The binder covers an extended surface of bacterial ribosome-binding factor A. At one end lie a helix and the loop after it, in the middle are strands and loops with exposed hydrophobic side chains, and at the other end runs the C-terminal helix. The binder is a 64-residue minibinder with three helices.

Target sequence: MKNIRRLRLEAFIRRSVEGQLVMMDDPDLRLLTVTRIDLSNDTRLAKVYVSSLSSDESGQKALMAALSRASGKFQQRLAADVSMRFTPLLSFHFDQGFVKGTQVVELLTELEKNEKKDPADS

Starting binder sequence: SLSYEEKLLNAAFVLHYKFLMENARAAGFSEEELARYEARIRREMAKHKGFDKALFERILAFLQ

The predicted pose of the binder on its target:
């Protein structure tokens, strides 16, 4: 069961990493988003899952190699931004489950229901 | 008629697009930089076989 401290740390890591991604010199890295953070139980390790707009498997491998080369920058920036005794060690992973669309499709379904409800009915 | 997979894919594109644009705005991108960035994102999405521009725009409008 996750507590509020873990959730806040995950959100902080996400904001730090996403803020850096959008500023990267590599234009392909700038198109990545963080889909989830997986903290270890002791919060010393953070798996950062990323998704890209590329559907090409070789392109995805190139992106992960570029992220690996840049990982020290993300680690140093996170360490500088964190006012804690330790900084979680980051590792980057490609998220093949790109999609959080279940929630969005549910919202789409709800929207379609609301559009079919005539406002005059209320 | 649109399949569940098409809805799911285009919803994912909307989420990805929104996160990228939010991050760029938070990073202080100018309007010109945002326009170029958006154009690039849209070009990359358009390369996908299942991307449907009309559906994308409809979902985007709903979430705004």

All structures and binding outcomes described here are computed, and none has been measured. Each round tests one binder mutation against the parent sequence, meaning the best design up to that point.

## Round 1: Ile41 to Trp

Binder Ile41, in helix 2, rests against target Leu53. Against the target, the Trp variant is predicted to perform far worse than the parent sequence. It yields no reliable bound structure, so its contacts are unknown. The bulky indole ring probably does not fit the space beside Leu53.

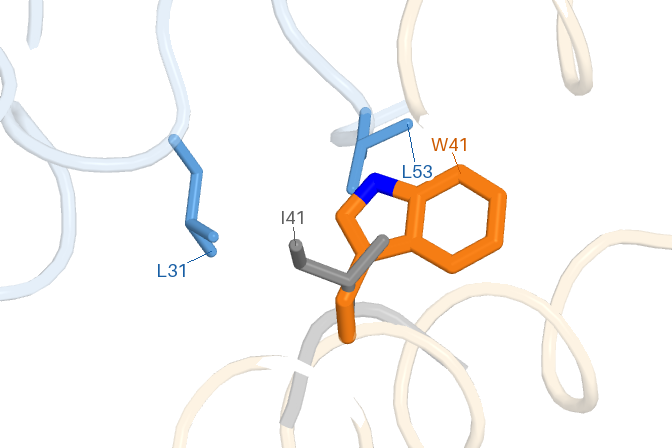
Ile41 to Trp, overlaid on the parent's pose near target Leu31 and Leu53, with the old side chain gray, the new one orange and target residues blue. The close-ups each come from a single predicted structure, whose polar contacts are dashed; the description keeps to bonds found in a majority of the models.

## Round 2: Leu20 to Val

Binder Leu20, in helix 1, touches target Leu31 and Thr33. When Val is introduced, predicted binding declines sharply, and the complex cannot be modelled with confidence. Valine is shorter and less suited to a helix, so it may leave a gap or unsettle helix 1.

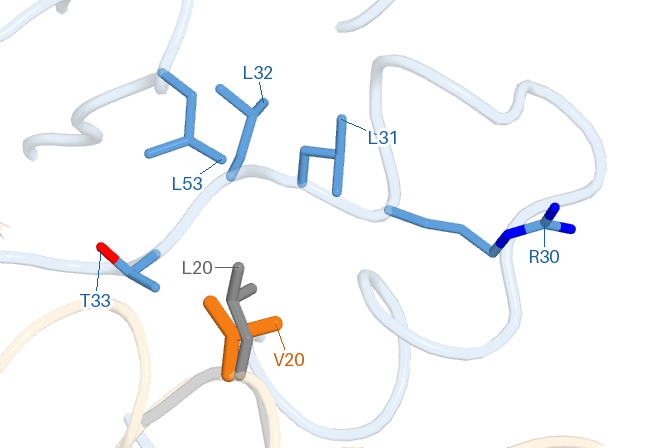
Leu20 to Val, overlaid on the parent's pose near target Leu31, Thr33 and Leu53.

## Round 3: Ala26 to Glu

Binder Ala26, in helix 1, has no consistent contact with the target. The computed result for Glu is essentially unaltered binding, and the mutation is not kept. Glu26 forms a salt bridge with target Arg15, while binder Asn23 loses touch with target Val22. An ion pair at the edge of an interface competes with water and may add little.

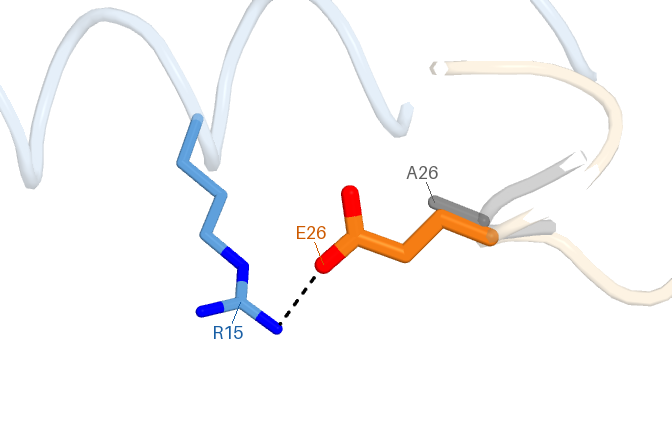
Ala26 to Glu, shown with target Arg15.

## Round 4: Leu20 to Phe

Binder Leu20, which lies against target Leu31 and Thr33, now becomes Phe. With this mutation, the binder appears in the model to bind less tightly, and Leu stays. The ring keeps those partners and reaches target Val22, and the residue's backbone hydrogen-bonds to Thr33. New contacts form along helix 1, but binder Asn23, Ala27 and Tyr37 lose interactions with target Val22, Met23 and the Arg30 backbone, respectively. Together with the Val result, this suggests a site closely fitted to leucine.

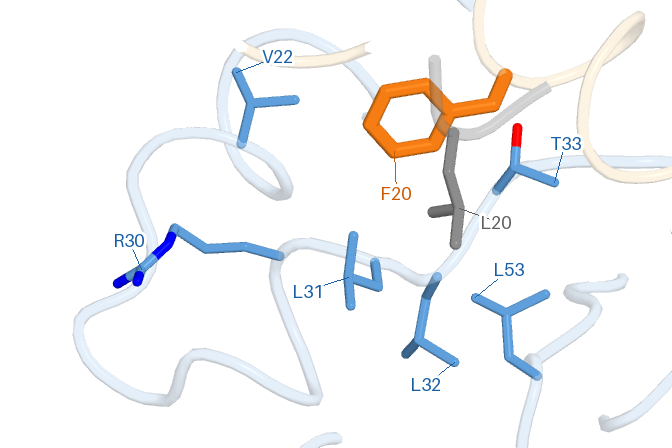
Leu20 to Phe, shown with target Val22, Leu31 and Thr33.

## Round 5: Asn23 to Lys

Binder Asn23, in helix 1, touches target Glu18 and Val22. The Lys variant is predicted to perform on par with the parent sequence and is set aside. Lys23 keeps these contacts and hydrogen-bonds to the backbone of target Arg30 and Leu32. Among other shifts, binder His16 trades its hydrogen bond to the target Leu31 backbone for one to Ser51, and binder Leu20 leaves target Thr33. Gains and losses may cancel.

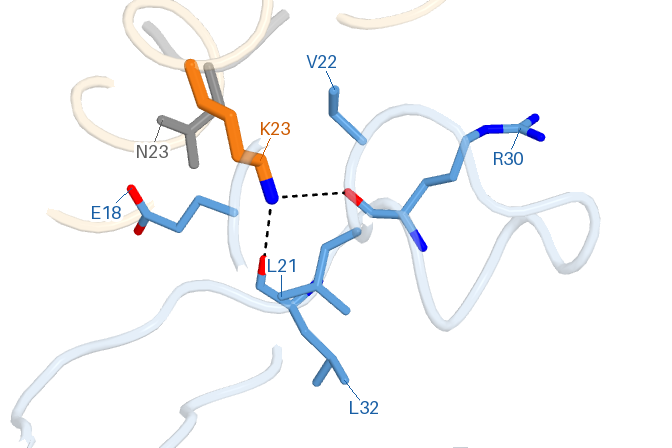
Asn23 to Lys, shown with target Glu18, Val22, Arg30 and Leu32.

## Round 6: Ile59 to Leu

Binder Ile59, in helix 3, makes no lasting contact with the target. When Leu is introduced, predicted binding improves, and this variant becomes the parent sequence. Leu59 meets Leu107 and Leu111 on the target's C-terminal helix. Binder Val14, Leu15 and Phe19 also gain contacts with target Leu107, Phe98 and Thr33, respectively, although binder Asn23 and Tyr37 lose some packing. The benefit may come from a better overall seating of the helices as much as from leucine itself.

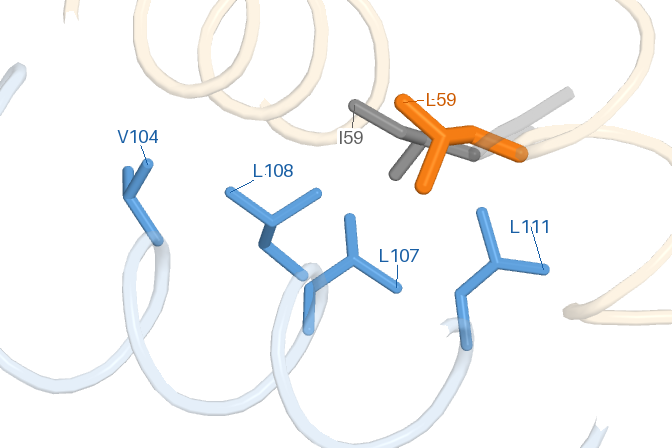
Ile59 to Leu, shown with target Val104, Leu107, Leu108 and Leu111.

## Round 7: Arg58 to Ile

Binder Arg58, in helix 3, forms a salt bridge with target Glu115. Computed binding for the Ile variant is much weaker, so Arg is retained. Ile58 finds no stable partner on the target, and binder Leu8, Ala12 and Val14 lose contacts with target Leu108, Val104 and Leu107, respectively. These wider losses suggest that the salt bridge helps hold the C-terminal helix against the binder.

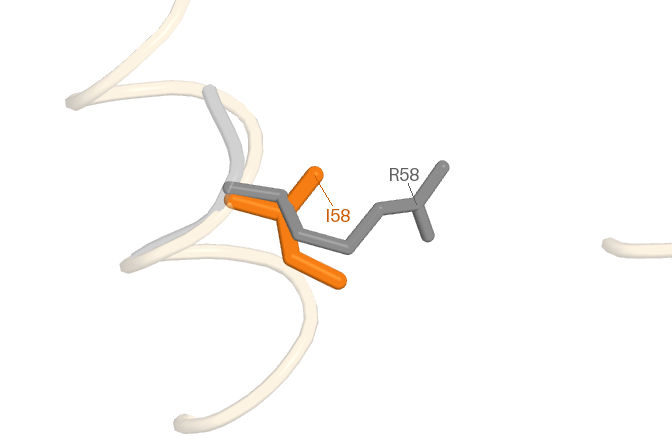
Arg58 to Ile, with the parent binder overlaid on the variant's pose and no target residue near enough to draw.

## Round 8: Phe29 to Leu

Binder Phe29, in the loop after helix 1, covers target Val22 and Met23. With Leu, the binder is expected to bind about as tightly, and the parent sequence is unchanged. Leu29 touches only Val22, which binder Tyr37 no longer reaches. A smaller hydrophobic side chain seems sufficient here.

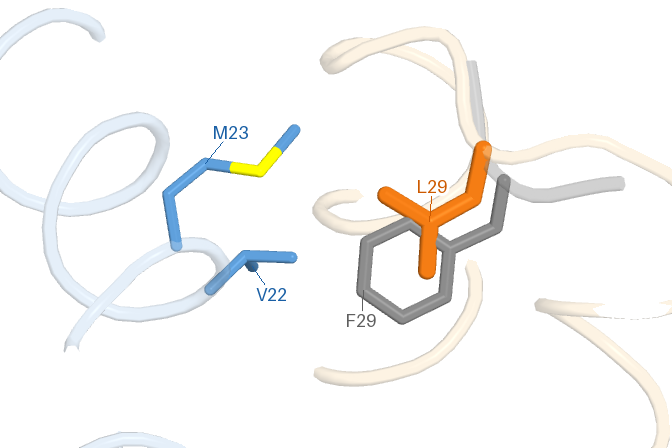
Phe29 to Leu, shown with target Val22 and Met23.

## Round 9: Phe19 to Arg

Binder Phe19, in helix 1, leans on target Thr33. The Arg variant is predicted to outperform the parent sequence and replaces it, so the design now carries Leu59 and Arg19. Arg19 still touches Thr33, lies along target Arg14 and Glu18, and forms a salt bridge with Glu18. Binder Asn23 also gains a hydrogen bond to Glu18. This polar network apparently outweighs any repulsion from Arg14.

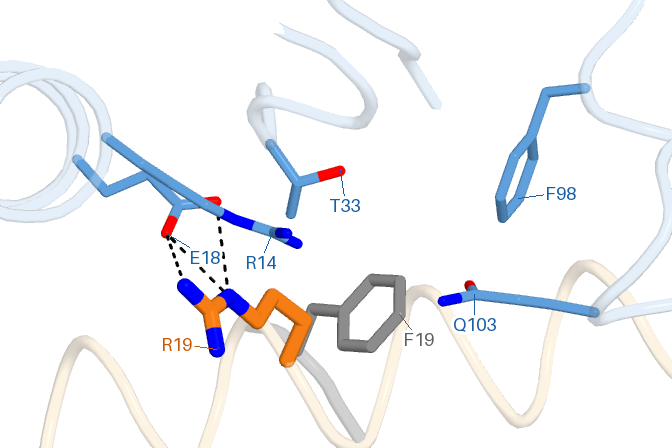
Phe19 to Arg, shown with target Arg14, Glu18 and Thr33.

## Round 10: Leu59 to Ile

Binder Leu59 sits against target Leu107 and Leu111. When the original Ile is restored, predicted binding holds roughly steady, and Leu is kept. Ile59 now reaches the same target leucines, though binder Val14 loses target Leu107 and binder His48 loses its hydrogen bond to the target Leu53 backbone. With Arg19 present, either isomer seems to serve, so the advantage in round 6 probably depends on the rest of the sequence.

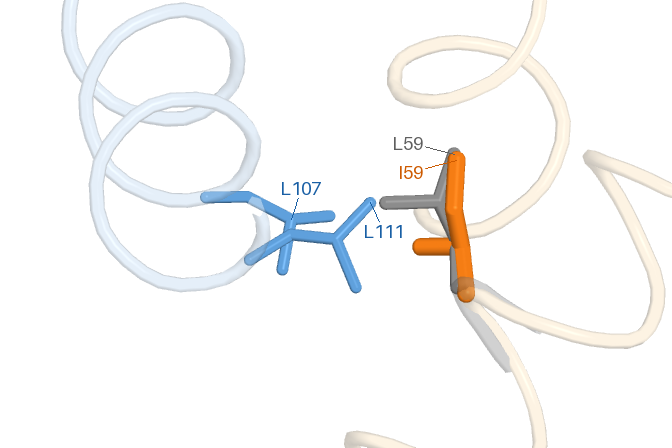
Leu59 to Ile, shown with target Leu107 and Leu111.

## Round 11: Phe62 to Asn

Binder Phe62, in helix 3, spans target Leu107, Glu110, Leu111 and Asn114. The calculation for Asn gives largely unaltered binding, and Phe remains. Asn62 touches Leu111 and hydrogen-bonds to Asn114, while binder Leu59 extends to target Leu108. These additions may offset the loss of the ring.

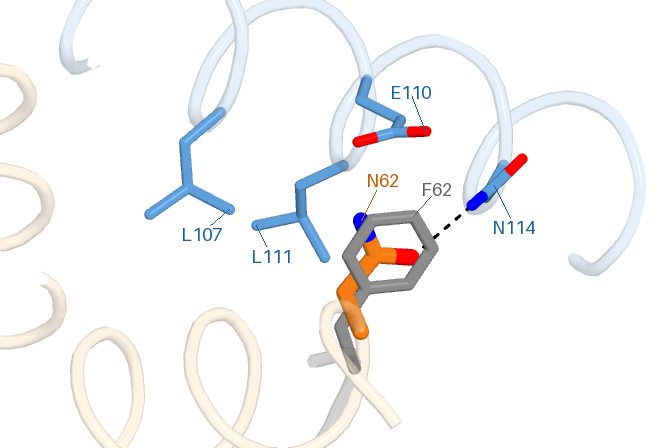
Phe62 to Asn, shown with target Leu107, Glu110, Leu111 and Asn114.

## Round 12: Arg19 to Asp

Binder Arg19 pairs with target Glu18 and also touches target Arg14 and Thr33. With Asp, the binder is predicted to bind less tightly, and the mutation is dropped. Asp19 forms a salt bridge with Arg14 and stays on Thr33, but neither it nor binder Asn23 now bonds to Glu18. Engaging Glu18 with a long basic side chain therefore seems more valuable than complementing Arg14.

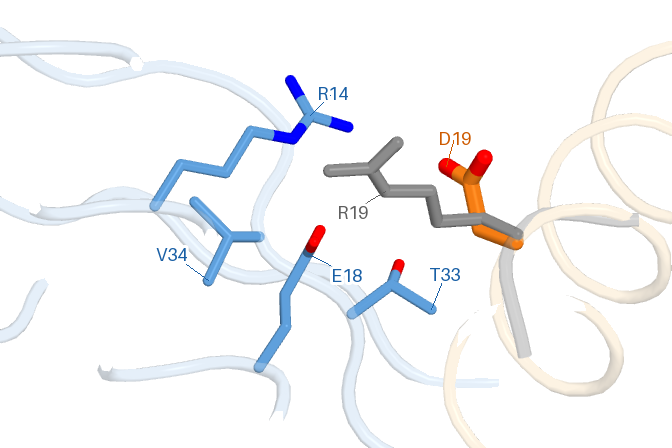
Arg19 to Asp, shown with target Arg14, Glu18 and Thr33.

## Round 13: Phe29 to Asn

Binder Phe29, the loop residue over target Val22 and Met23, is changed to Asn. The variant is predicted to perform worse than the parent sequence and is not adopted. Asn29 does not settle on the target, although binder Ala27 picks up Met23. Binder Arg19 also packs less closely with target Glu18, and binder Glu44 leaves target Leu53. Since Leu is tolerated, the likely requirement is hydrophobic cover for Val22.

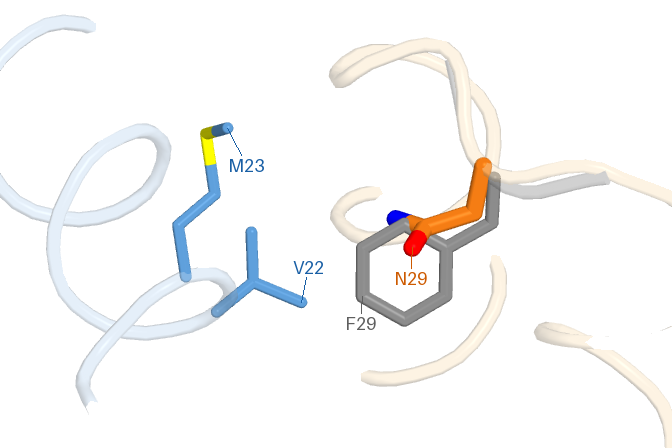
Phe29 to Asn, shown with target Val22 and Met23.

## Round 14: Tyr37 to Phe

Binder Tyr37, in helix 2, contacts target Val22 and Leu31 and hydrogen-bonds to the backbone of target Arg30. When Phe is introduced, modelled binding changes little, and Tyr stays. The ring keeps its hydrophobic partners while the hydrogen bond disappears, suggesting that the hydroxyl contributes little.

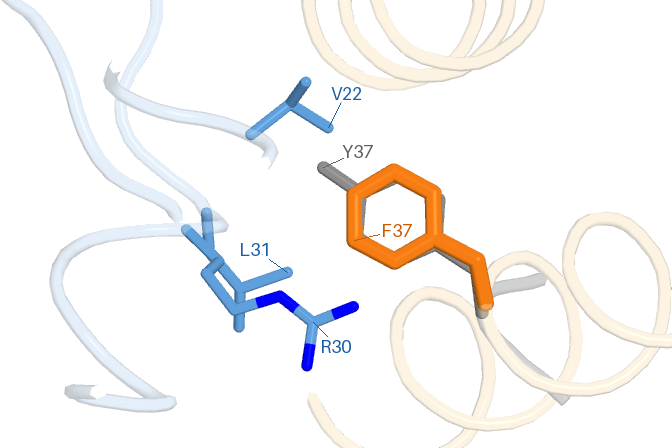
Tyr37 to Phe, shown with target Val22, Arg30 and Leu31.

## Round 15: Lys7 to Arg

Binder Lys7, in helix 1, lies along target Leu108 and forms a salt bridge with target Glu112. Computed binding for Arg is about the same, so Lys is retained. Arg7 reproduces both interactions, presumably because it also offers a long aliphatic stem ending in a positive charge.

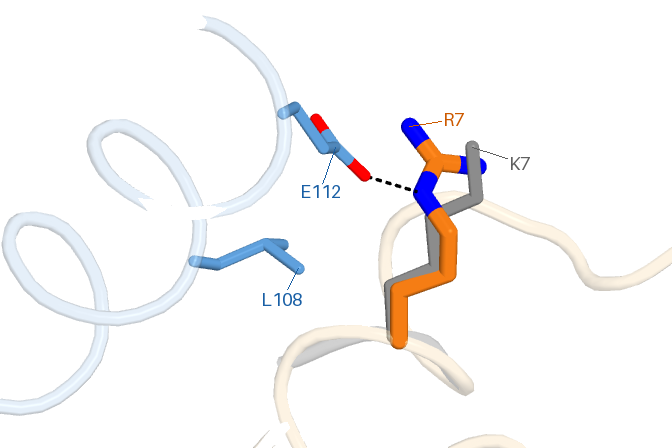
Lys7 to Arg, shown with target Leu108 and Glu112.

## Round 16: Phe62 to Tyr

Binder Phe62 rests on target Leu107, Glu110, Leu111 and Asn114. With Tyr, the binder appears in the model to bind about as tightly, and the parent sequence stands. Tyr62 has the same partners, and its hydroxyl adds no hydrogen bond to the target. Together with the Asn result, this points to a permissive position.

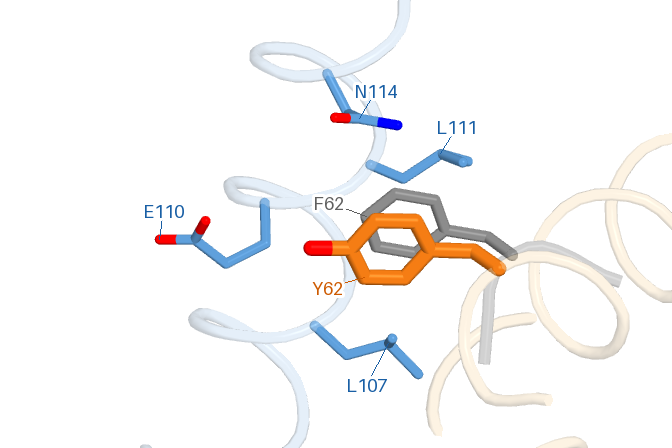
Phe62 to Tyr, shown with target Leu107, Glu110, Leu111 and Asn114.

## The resulting design

The best design is the round 9 variant, which combines Ile59 to Leu with Phe19 to Arg. It is predicted to bind far better than the starting design, and its interface is modelled with confidence.

Final binder sequence: SLSYEEKLLNAAFVLHYKRLMENARAAGFSEEELARYEARIRREMAKHKGFDKALFERLLAFLQ

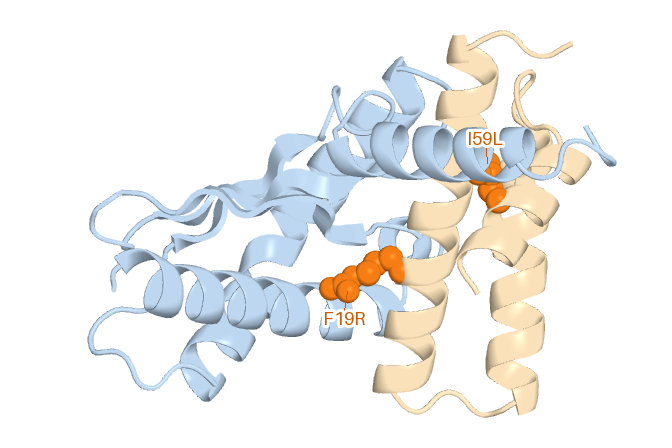
The final complex, with the target pale blue, the binder pale orange and the mutated side chains, Arg19 and Leu59, as orange spheres.

## What the target favors

The predictions favor closely fitted aliphatic side chains in the middle of the interface: binder Leu20 against target Leu31 and Thr33, and binder Ile41 near target Leu53. Binder position 29 needs a hydrophobic residue, Phe or Leu, over target Val22, and position 59 accepts Leu or, with Arg19 present, Ile against target Leu107 and Leu111. Binder Leu8, Ala12, Leu15 and His16 also carry much of the modelled interface, but are not varied here.

Around this core, the predictions favor positive charges facing the target's glutamates: binder Arg19 at Glu18, Arg58 at Glu115, and Lys or Arg at position 7 beside Glu112. Binder positions 23, 26, 37 and 62 tolerate the substitutions tried, and extra polar contacts there bring no clear predicted gain on their own. The changes to avoid in the binder are Trp at 41, Val or Phe at 20, Asn at 29, Asp at 19, and replacing Arg58 with an uncharged residue such as Ile.